User: An arginine juts from a helix in the site I want to bind, on a DUF4242 domain-containing protein from Bradyrhizobium.

The target is: MPRFMIERNFAERLEMTKEGADRVNRINDEEGVRWLLTFLSADKRKTYCLYEAESAEAIRNAARRNDIPADVIIQVDEIRPAMFA

My starting antibody Fv is: VH: EVQLQQSGTVLARPGASVKMSCEASGYGADDLVIHWLKKRPGQGLEWIGTINSYIGATSYNQRFKGKAKLTAVTSTSTAYMELSSLTNEDSAVYYCTRREHGKGGKSMKSYWGQGTTLTVSS VL: DIQMTQTTSSLSASLGDRVTISCRASQDIDNEVTWYQQKPDGTVKLLIYYASKLQSGVPSRFSGSGSGTDYSLTISNLEQEDVANYFCQQYFIYPPTFGGGTKLEIK

In silico complex, binder last:
Amino acid sequence: MPRFMIERNFAERLEMTKEGADRVNRINDEEGVRWLLTFLSADKRKTYCLYEAESAEAIRNAARRNDIPADVIIQVDEIRPAMFA
Amino acid sequence: EVQLQQSGTVLARPGASVKMSCEASGYGADDLVIHWLKKRPGQGLEWIGTINSYIGATSYNQRFKGKAKLTAVTSTSTAYMELSSLTNEDSAVYYCTRREHGKGGKSMKSYWGQGTTLTVSS
Amino acid sequence: DIQMTQTTSSLSASLGDRVTISCRASQDIDNEVTWYQQKPDGTVKLLIYYASKLQSGVPSRFSGSGSGTDYSLTISNLEQEDVANYFCQQYFIYPPTFGGGTKLEIK
């Protein structure tokens, strides 16, 4: 399944609860989108989220349902040093 | 049923600040997500920003950064918008809204407050 | 940002008429557009979503059409209660953006 990196910018420091994360995962599951991990900037105002989905459209649909902007969506592949050993 | 009740008409002078409210009912307190819009006569609506309480995120239209500040109190299901350094250009009707999208993300339901009229007069 | 343009700011029509209101996006929005009715008392009602899907409870005399960048709302058999401002909104990408509106009056 394709993987996507989503960049998001927020005006305030991001403060997500367990309940919030559970809601995000439930909506994402319904849309066929799987949230794998997020890198959060030190000032807590920027995220780089790794997702699995069939398409960028599925990610936009999920973001829309979660009321979260999807500023930049880039299809990515993982490259690890071990792949070249 | 989702209902949004906005605070009343505001009259203000240039340079002042005002804070208006949007009280939501009909859904869980941890699900408070409110979009704010501006409407001037003869112009289209403008999205000001969104406060999303369940992810703890606030997003603004670049045009309103520094003008608007969005906050929320989830225990009372109330969102607030503060407008600062008022000018005549801030005279408008301001709406709070909630949007819901069904599975697939293509359908939309929208719920609108009744609007808060702000008049900034010199 | 995606600019939404409604070139007609006002329309005057007779009871029973059919009118069409146009909305143009500055880029393809994949039918992700809504049409709203705002009555003179300020209340706002969503009429059409996804370019052509009629919202539950909206009379069938309202219809939407279009694709790509060009979209239309058609109101058939106009009634007095249709006096309102009609505007489109794209929900394809942030920021959501709105057309300038078309005020409909019955002469």

How do they meet?

Reply: Every structure and outcome here is computed, and nothing comes from measurement. Numbering is sequential along each chain; binder residues carry VH or VL, and the rest are the target's.

That arginine, Arg64, pairs with VL Glu32 and lies against VH His101 and VL Tyr91. VH Asp31 pairs with Arg23, while CDR-H2 meets the loops around Phe10 and Ile68.

User: What does VH Thr58Ile/VH Gly105Arg/VL Glu32Asp do?

Reply: The modelled interface improves, making this the best design so far. VH Ile58 keeps the backbone hydrogen bond to Ala11 and adds packing there. The shorter VL Asp32 still pairs with Arg64 but no longer sits near Glu57, perhaps easing repulsion. VH Arg105 gives up a backbone bond to Arg64 and brings like charge beside it. No substitution can be credited alone.

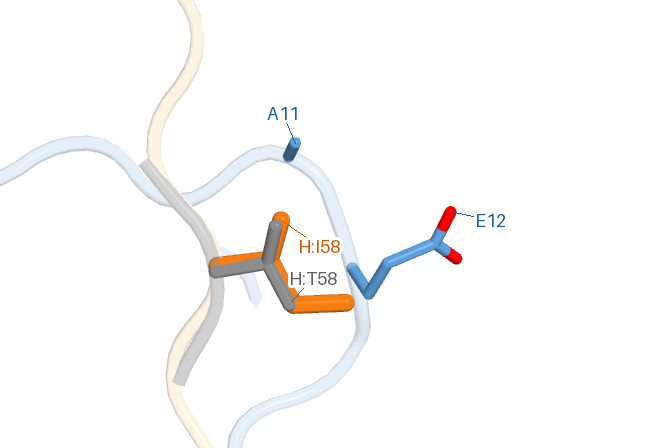
VH Thr58Ile beside Ala11 and Glu12, with the old side chain gray, the new orange and target residues blue. The close-ups each come from a single predicted structure, whose polar contacts are dashed; the text follows the consensus of the predictions, so the two can differ.

User: Building on that, what about VH Gly56Asn/VH Ile58Arg?

Reply: The pair is predicted to weaken binding and is dropped. VH Arg58 gains a salt bridge to Glu12 but loses packing against Ala11. VH Asn56 still hydrogen-bonds to Glu15, though no longer backbone to backbone. Close fit may matter more than charge along this loop.

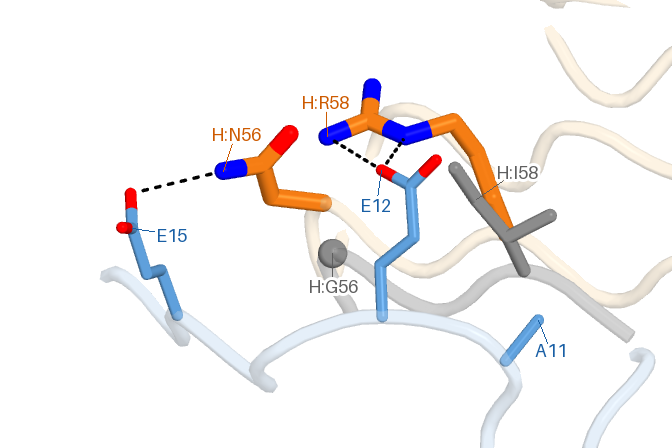
VH Gly56Asn/VH Ile58Arg with Ala11, Glu12 and Glu15.

User: And VH Tyr54Asn/VH Ile55Val?

Reply: Predicted binding is about the same, so neither is adopted. VH Tyr54 touches Gly20, Arg23 and Val24 and hydrogen-bonds to Asn66; asparagine keeps only Arg23. VH Val55 holds Met16 but loses Ile68. The contacts don't explain why this costs so little.

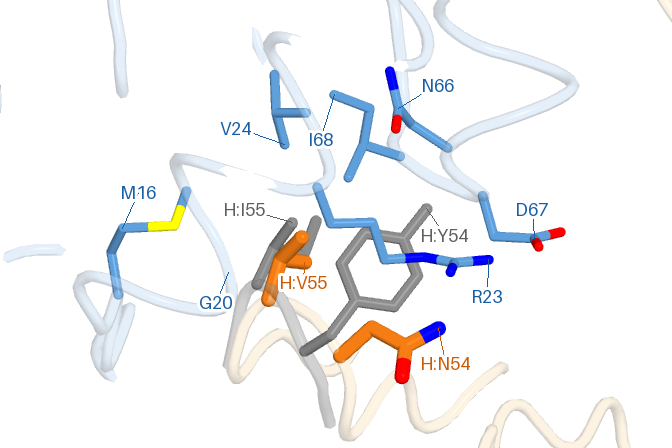
VH Tyr54Asn/VH Ile55Val among Met16, Arg23, Asn66 and Ile68.

User: How does VH Tyr54His/VH Ile58Thr fare?

Reply: It is expected to be a weaker binder and is set aside. VH His54 retains only Arg23, and VH Thr58 keeps its backbone bond without nestling against Ala11 or Glu12. Since the previous design tolerates similar losses at VH 54, threonine is the likelier cause.

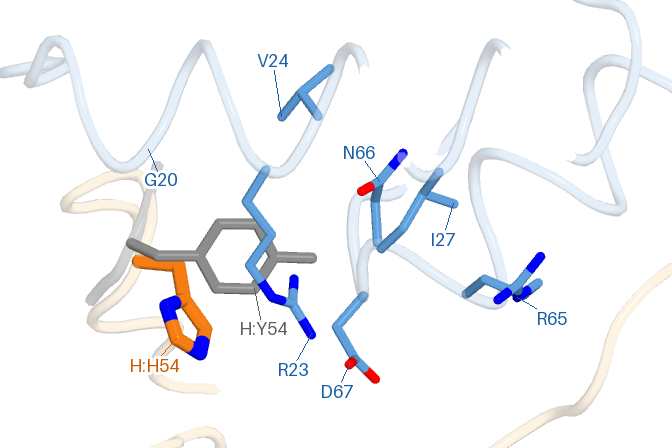
VH Tyr54His near Gly20, Arg23, Val24 and Asn66.

User: What about VH Asp31Asn/VH Arg99Ser/VL Tyr94Glu?

Reply: The modelled interface holds level, and nothing carries forward. VH Asn31 loses the Arg23 salt bridge, VL Glu94 loses Pro69, and VH 99 only grazes Asp67 either way. New contacts from VH Arg105 to Asn61 and Arg64 may compensate.

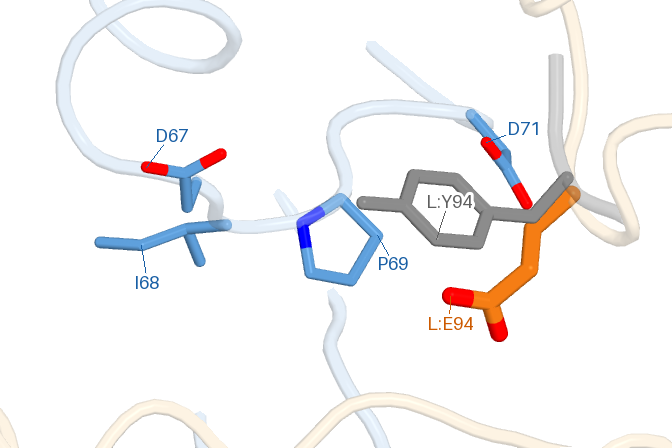
VL Tyr94Glu beside Pro69 and Asp71.

User: And VH Ile58Val/VL Tyr94Ile?

Reply: This design is less likely to bind, by the model, and is dropped. VH Val58 keeps isoleucine's contacts. VL Ile94 still touches Pro69 but loses the backbone bond to Asp71, which also parts from VL Ile93. That loosening may be the cost.

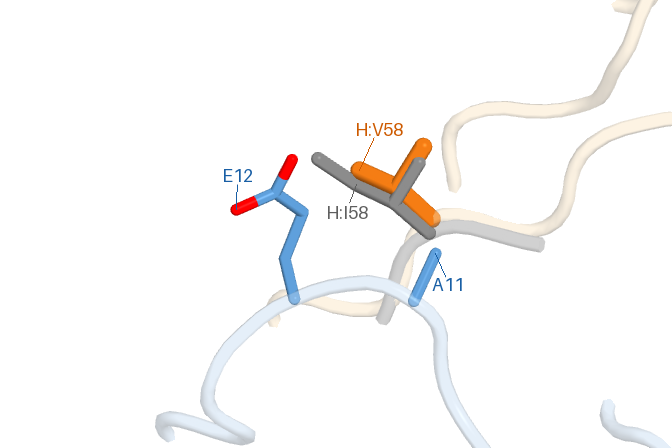
VH Ile58Val beside Ala11 and Glu12.

User: What happens with VH Ala57Asn/VH Arg105Ser?

Reply: The modelled interface deteriorates sharply, so both are discarded. VH Asn57 still meets Phe10, and VH Ser105 gains hydrogen bonds to Asn61 and Arg64. Elsewhere, however, VH His35 loses its bond to Asp67, VH Tyr54 one to Asn66, and VL Tyr91 its packing against Arg64. A polar amide may suit the phenyl ring poorly, but the two effects can't be separated.

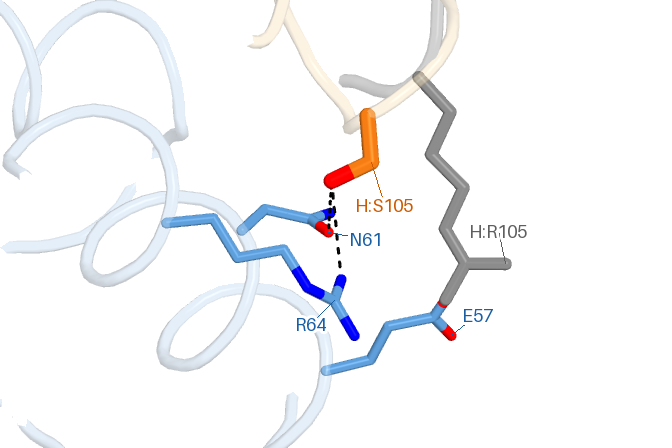
VH Arg105Ser with Glu57, Asn61 and Arg64.

User: VH Gly104Phe alone?

Reply: It is predicted to destabilize the complex, so glycine stays. The backbone bond to Glu31 survives and the ring adds packing there, while VL Asp30 comes near the like-charged Glu57. The local contacts don't explain the loss; perhaps this loop needs glycine's flexibility.

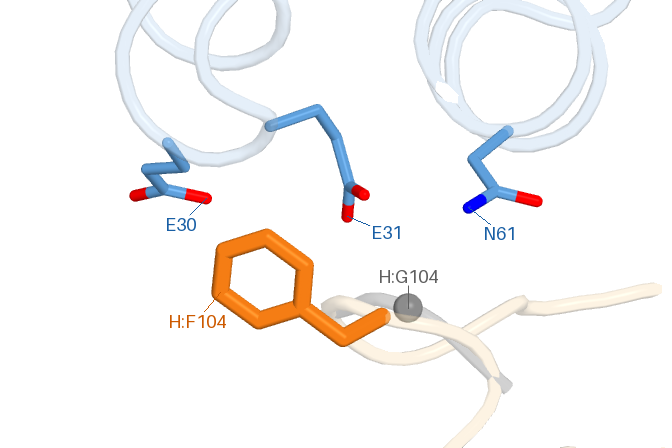
VH Gly104Phe near Glu30, Glu31 and Asn61.

User: And VH Ser59Tyr?

Reply: It is predicted to strengthen binding and joins the best design so far. Serine scarcely reaches Phe10 and Pro69, whereas tyrosine lies against both and Ile68. Covering this hydrophobic patch apparently outweighs losing the hydrogen bond from VH His35 to Asp67.

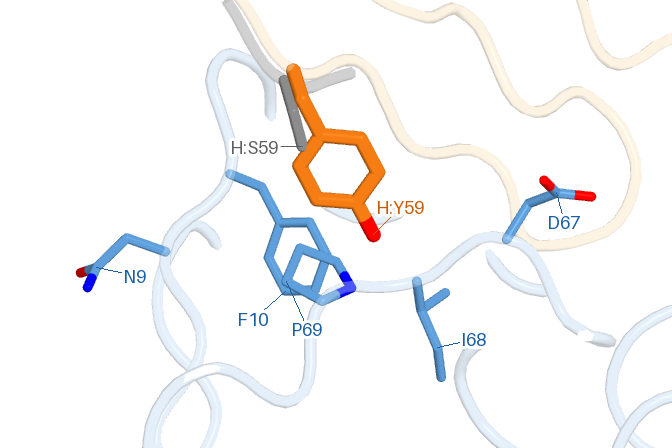
VH Ser59Tyr with Phe10, Ile68 and Pro69.

User: From there, VH Tyr59Ile/VH Lys103Tyr?

Reply: Expected binding hardly moves, and neither is kept. VH Ile59 covers Phe10 and Pro69 but misses Ile68. VH Tyr103 rests against Glu30 and Glu31, which lysine only brushes. Either another hydrophobe serves at VH 59, or the changes offset each other.

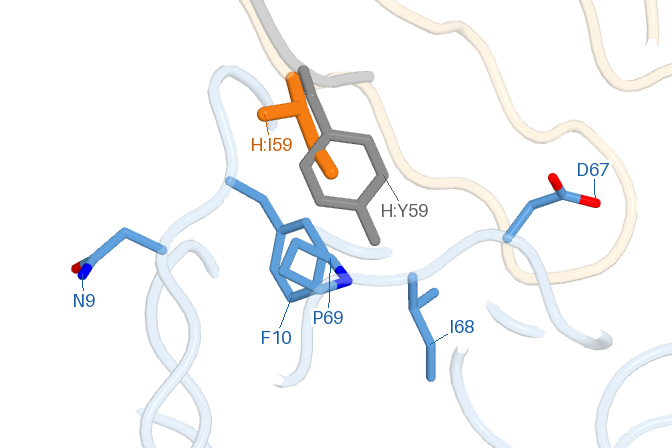
VH Tyr59Ile with Phe10, Ile68 and Pro69.

User: What does VH Ile55Val do by itself?

Reply: The complex is predicted to be about as stable, so isoleucine remains. Both side chains reach Met16 and Ile68, suggesting that the extra carbon adds little.

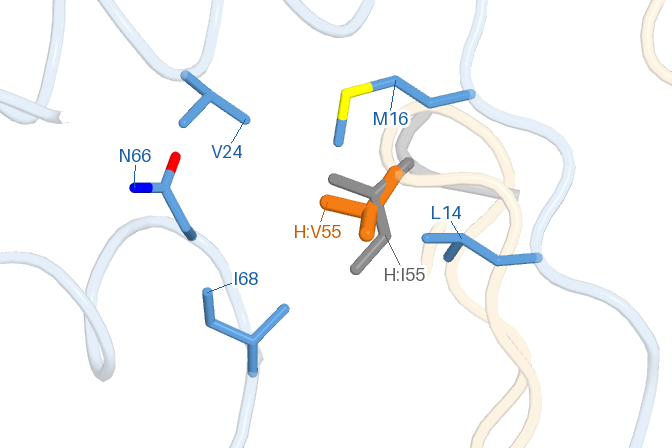
VH Ile55Val near Met16 and Ile68.

User: How about VH Ile58Val/VH Tyr59Ser/VH Arg105Lys?

Reply: A weaker binder is expected, and the set is dropped. VH Ser59 uncovers the hydrophobic patch, VH Val58 loses packing against Ala11, and VH Gly56 loses its Glu15 bond. VH Lys105 gains a salt bridge to Glu57. Given tyrosine's isolated benefit, its removal probably contributes.

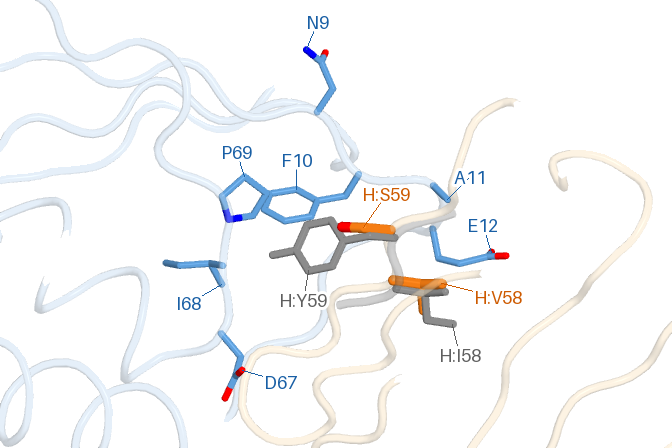
VH Ile58Val/VH Tyr59Ser with Phe10, Ala11, Glu12 and Pro69.

User: And VH Gly56His/VH Arg105Asn/VL Ile93Ser?

Reply: The modelled interface deteriorates, and none is retained. VH His56 touches Glu15 but forfeits the backbone bond, VH Asn105 only skims Asn61 and Arg64, and VL Ser93 keeps contact with Asp71. Both replacements at VH 56 lose the same bond, suggesting that glycine permits its geometry.

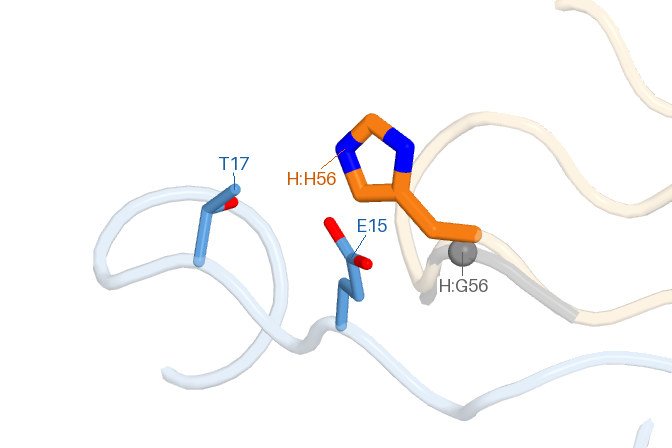
VH Gly56His beside Glu15 and Thr17.

User: What comes of VH Tyr54Asn/VL Pro96Phe?

Reply: The pair is predicted to stabilize the complex and becomes part of the best design so far. VH Asn54 keeps Arg23 but gives up Asn66, and VL 96 has no lasting target contact before or after. VH Tyr59 trades Ile68 packing for a hydrogen bond to the Asp67 backbone, and VH Arg105 settles against Arg64. The phenylalanine may reshape the loops indirectly, but no design isolates it.

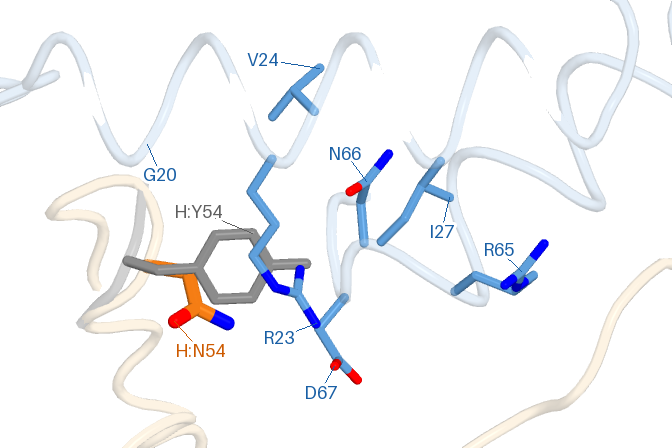
VH Tyr54Asn near Gly20, Arg23 and Asn66.

User: And VH Arg105Asp?

Reply: By the model, binding becomes less likely, so arginine stays. In the best design so far it pairs with Glu57 and lies against Arg64 despite their like charge. Aspartate hardly reaches Asn61 or Arg64, and the bonds from VH Gly56 to Glu15 and VH Tyr59 to Asp67 vanish. It is probably too short, and its charge is unsuited to Glu57.

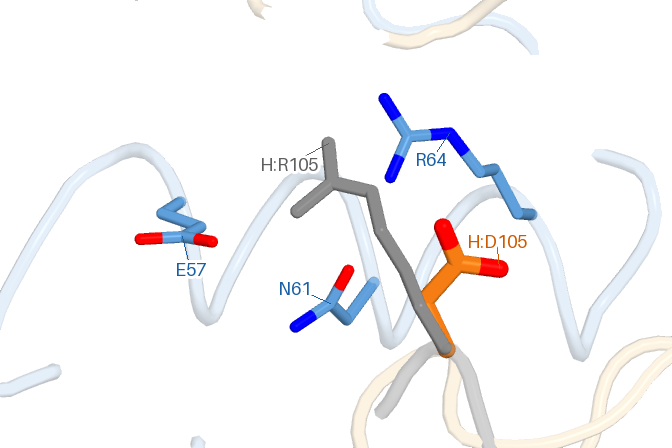
VH Arg105Asp with Glu57, Asn61 and Arg64.

User: What about VH Asp31Pro/VH Ala57Gly/VL Tyr94His?

Reply: Predicted binding is essentially unchanged, and the set is not adopted. VH Pro31 replaces the Arg23 salt bridge with packing, VH Gly57 nearly loses Phe10, and VH Gly56 loses its Glu15 bond. In possible compensation, VL His94 adds packing and a hydrogen bond at Asp71, and VH Ile55 reaches Phe10.

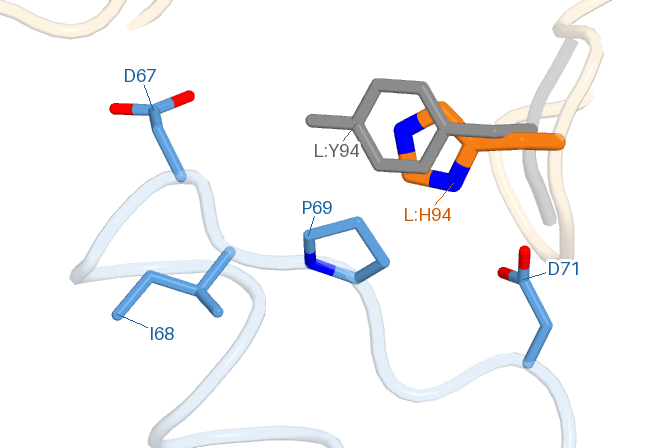
VL Tyr94His beside Pro69 and Asp71.

User: Which design is best overall?

Reply: The one carrying VH Tyr54Asn/Thr58Ile/Ser59Tyr/Gly105Arg and VL Glu32Asp/Pro96Phe. It is expected to be a far stronger binder than the start, and its interface is predicted with confidence.

Its sequence is: VH: EVQLQQSGTVLARPGASVKMSCEASGYGADDLVIHWLKKRPGQGLEWIGTINSNIGAIYYNQRFKGKAKLTAVTSTSTAYMELSSLTNEDSAVYYCTRREHGKGRKSMKSYWGQGTTLTVSS VL: DIQMTQTTSSLSASLGDRVTISCRASQDIDNDVTWYQQKPDGTVKLLIYYASKLQSGVPSRFSGSGSGTDYSLTISNLEQEDVANYFCQQYFIYPFTFGGGTKLEIK

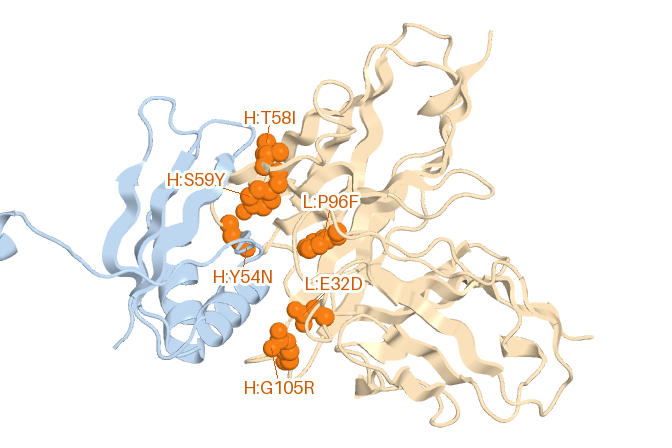
The final complex, with the target pale blue, the binder pale orange and the substituted side chains as orange spheres.

User: So what does this target want?

Reply: The predictions most clearly favor a large hydrophobic side chain at VH 59 over Phe10 and Pro69, with tyrosine best supported. They also favor arginine over aspartate at VH 105, spanning Glu57 and Arg64. On evidence from combined substitutions, they prefer isoleucine at VH 58 against Ala11 and a short acid at VL 32 facing Arg64. VH Asn54 and VL Phe96 are supported only as a pair.

VH His101 and VL Tyr91 flank Arg64, though neither is varied. VH 55 accepts isoleucine or valine against Met16, a ring at VL 94 keeps both Pro69 and Asp71 engaged, and the Arg23 salt bridge appears replaceable.

The predictions argue against bulk at VH Gly104 and, less certainly, against replacing VH Gly56 or combining VH Asn57 with VH Ser105. They favor covering the hydrophobic patch while keeping glycine where those two backbones bond to the target.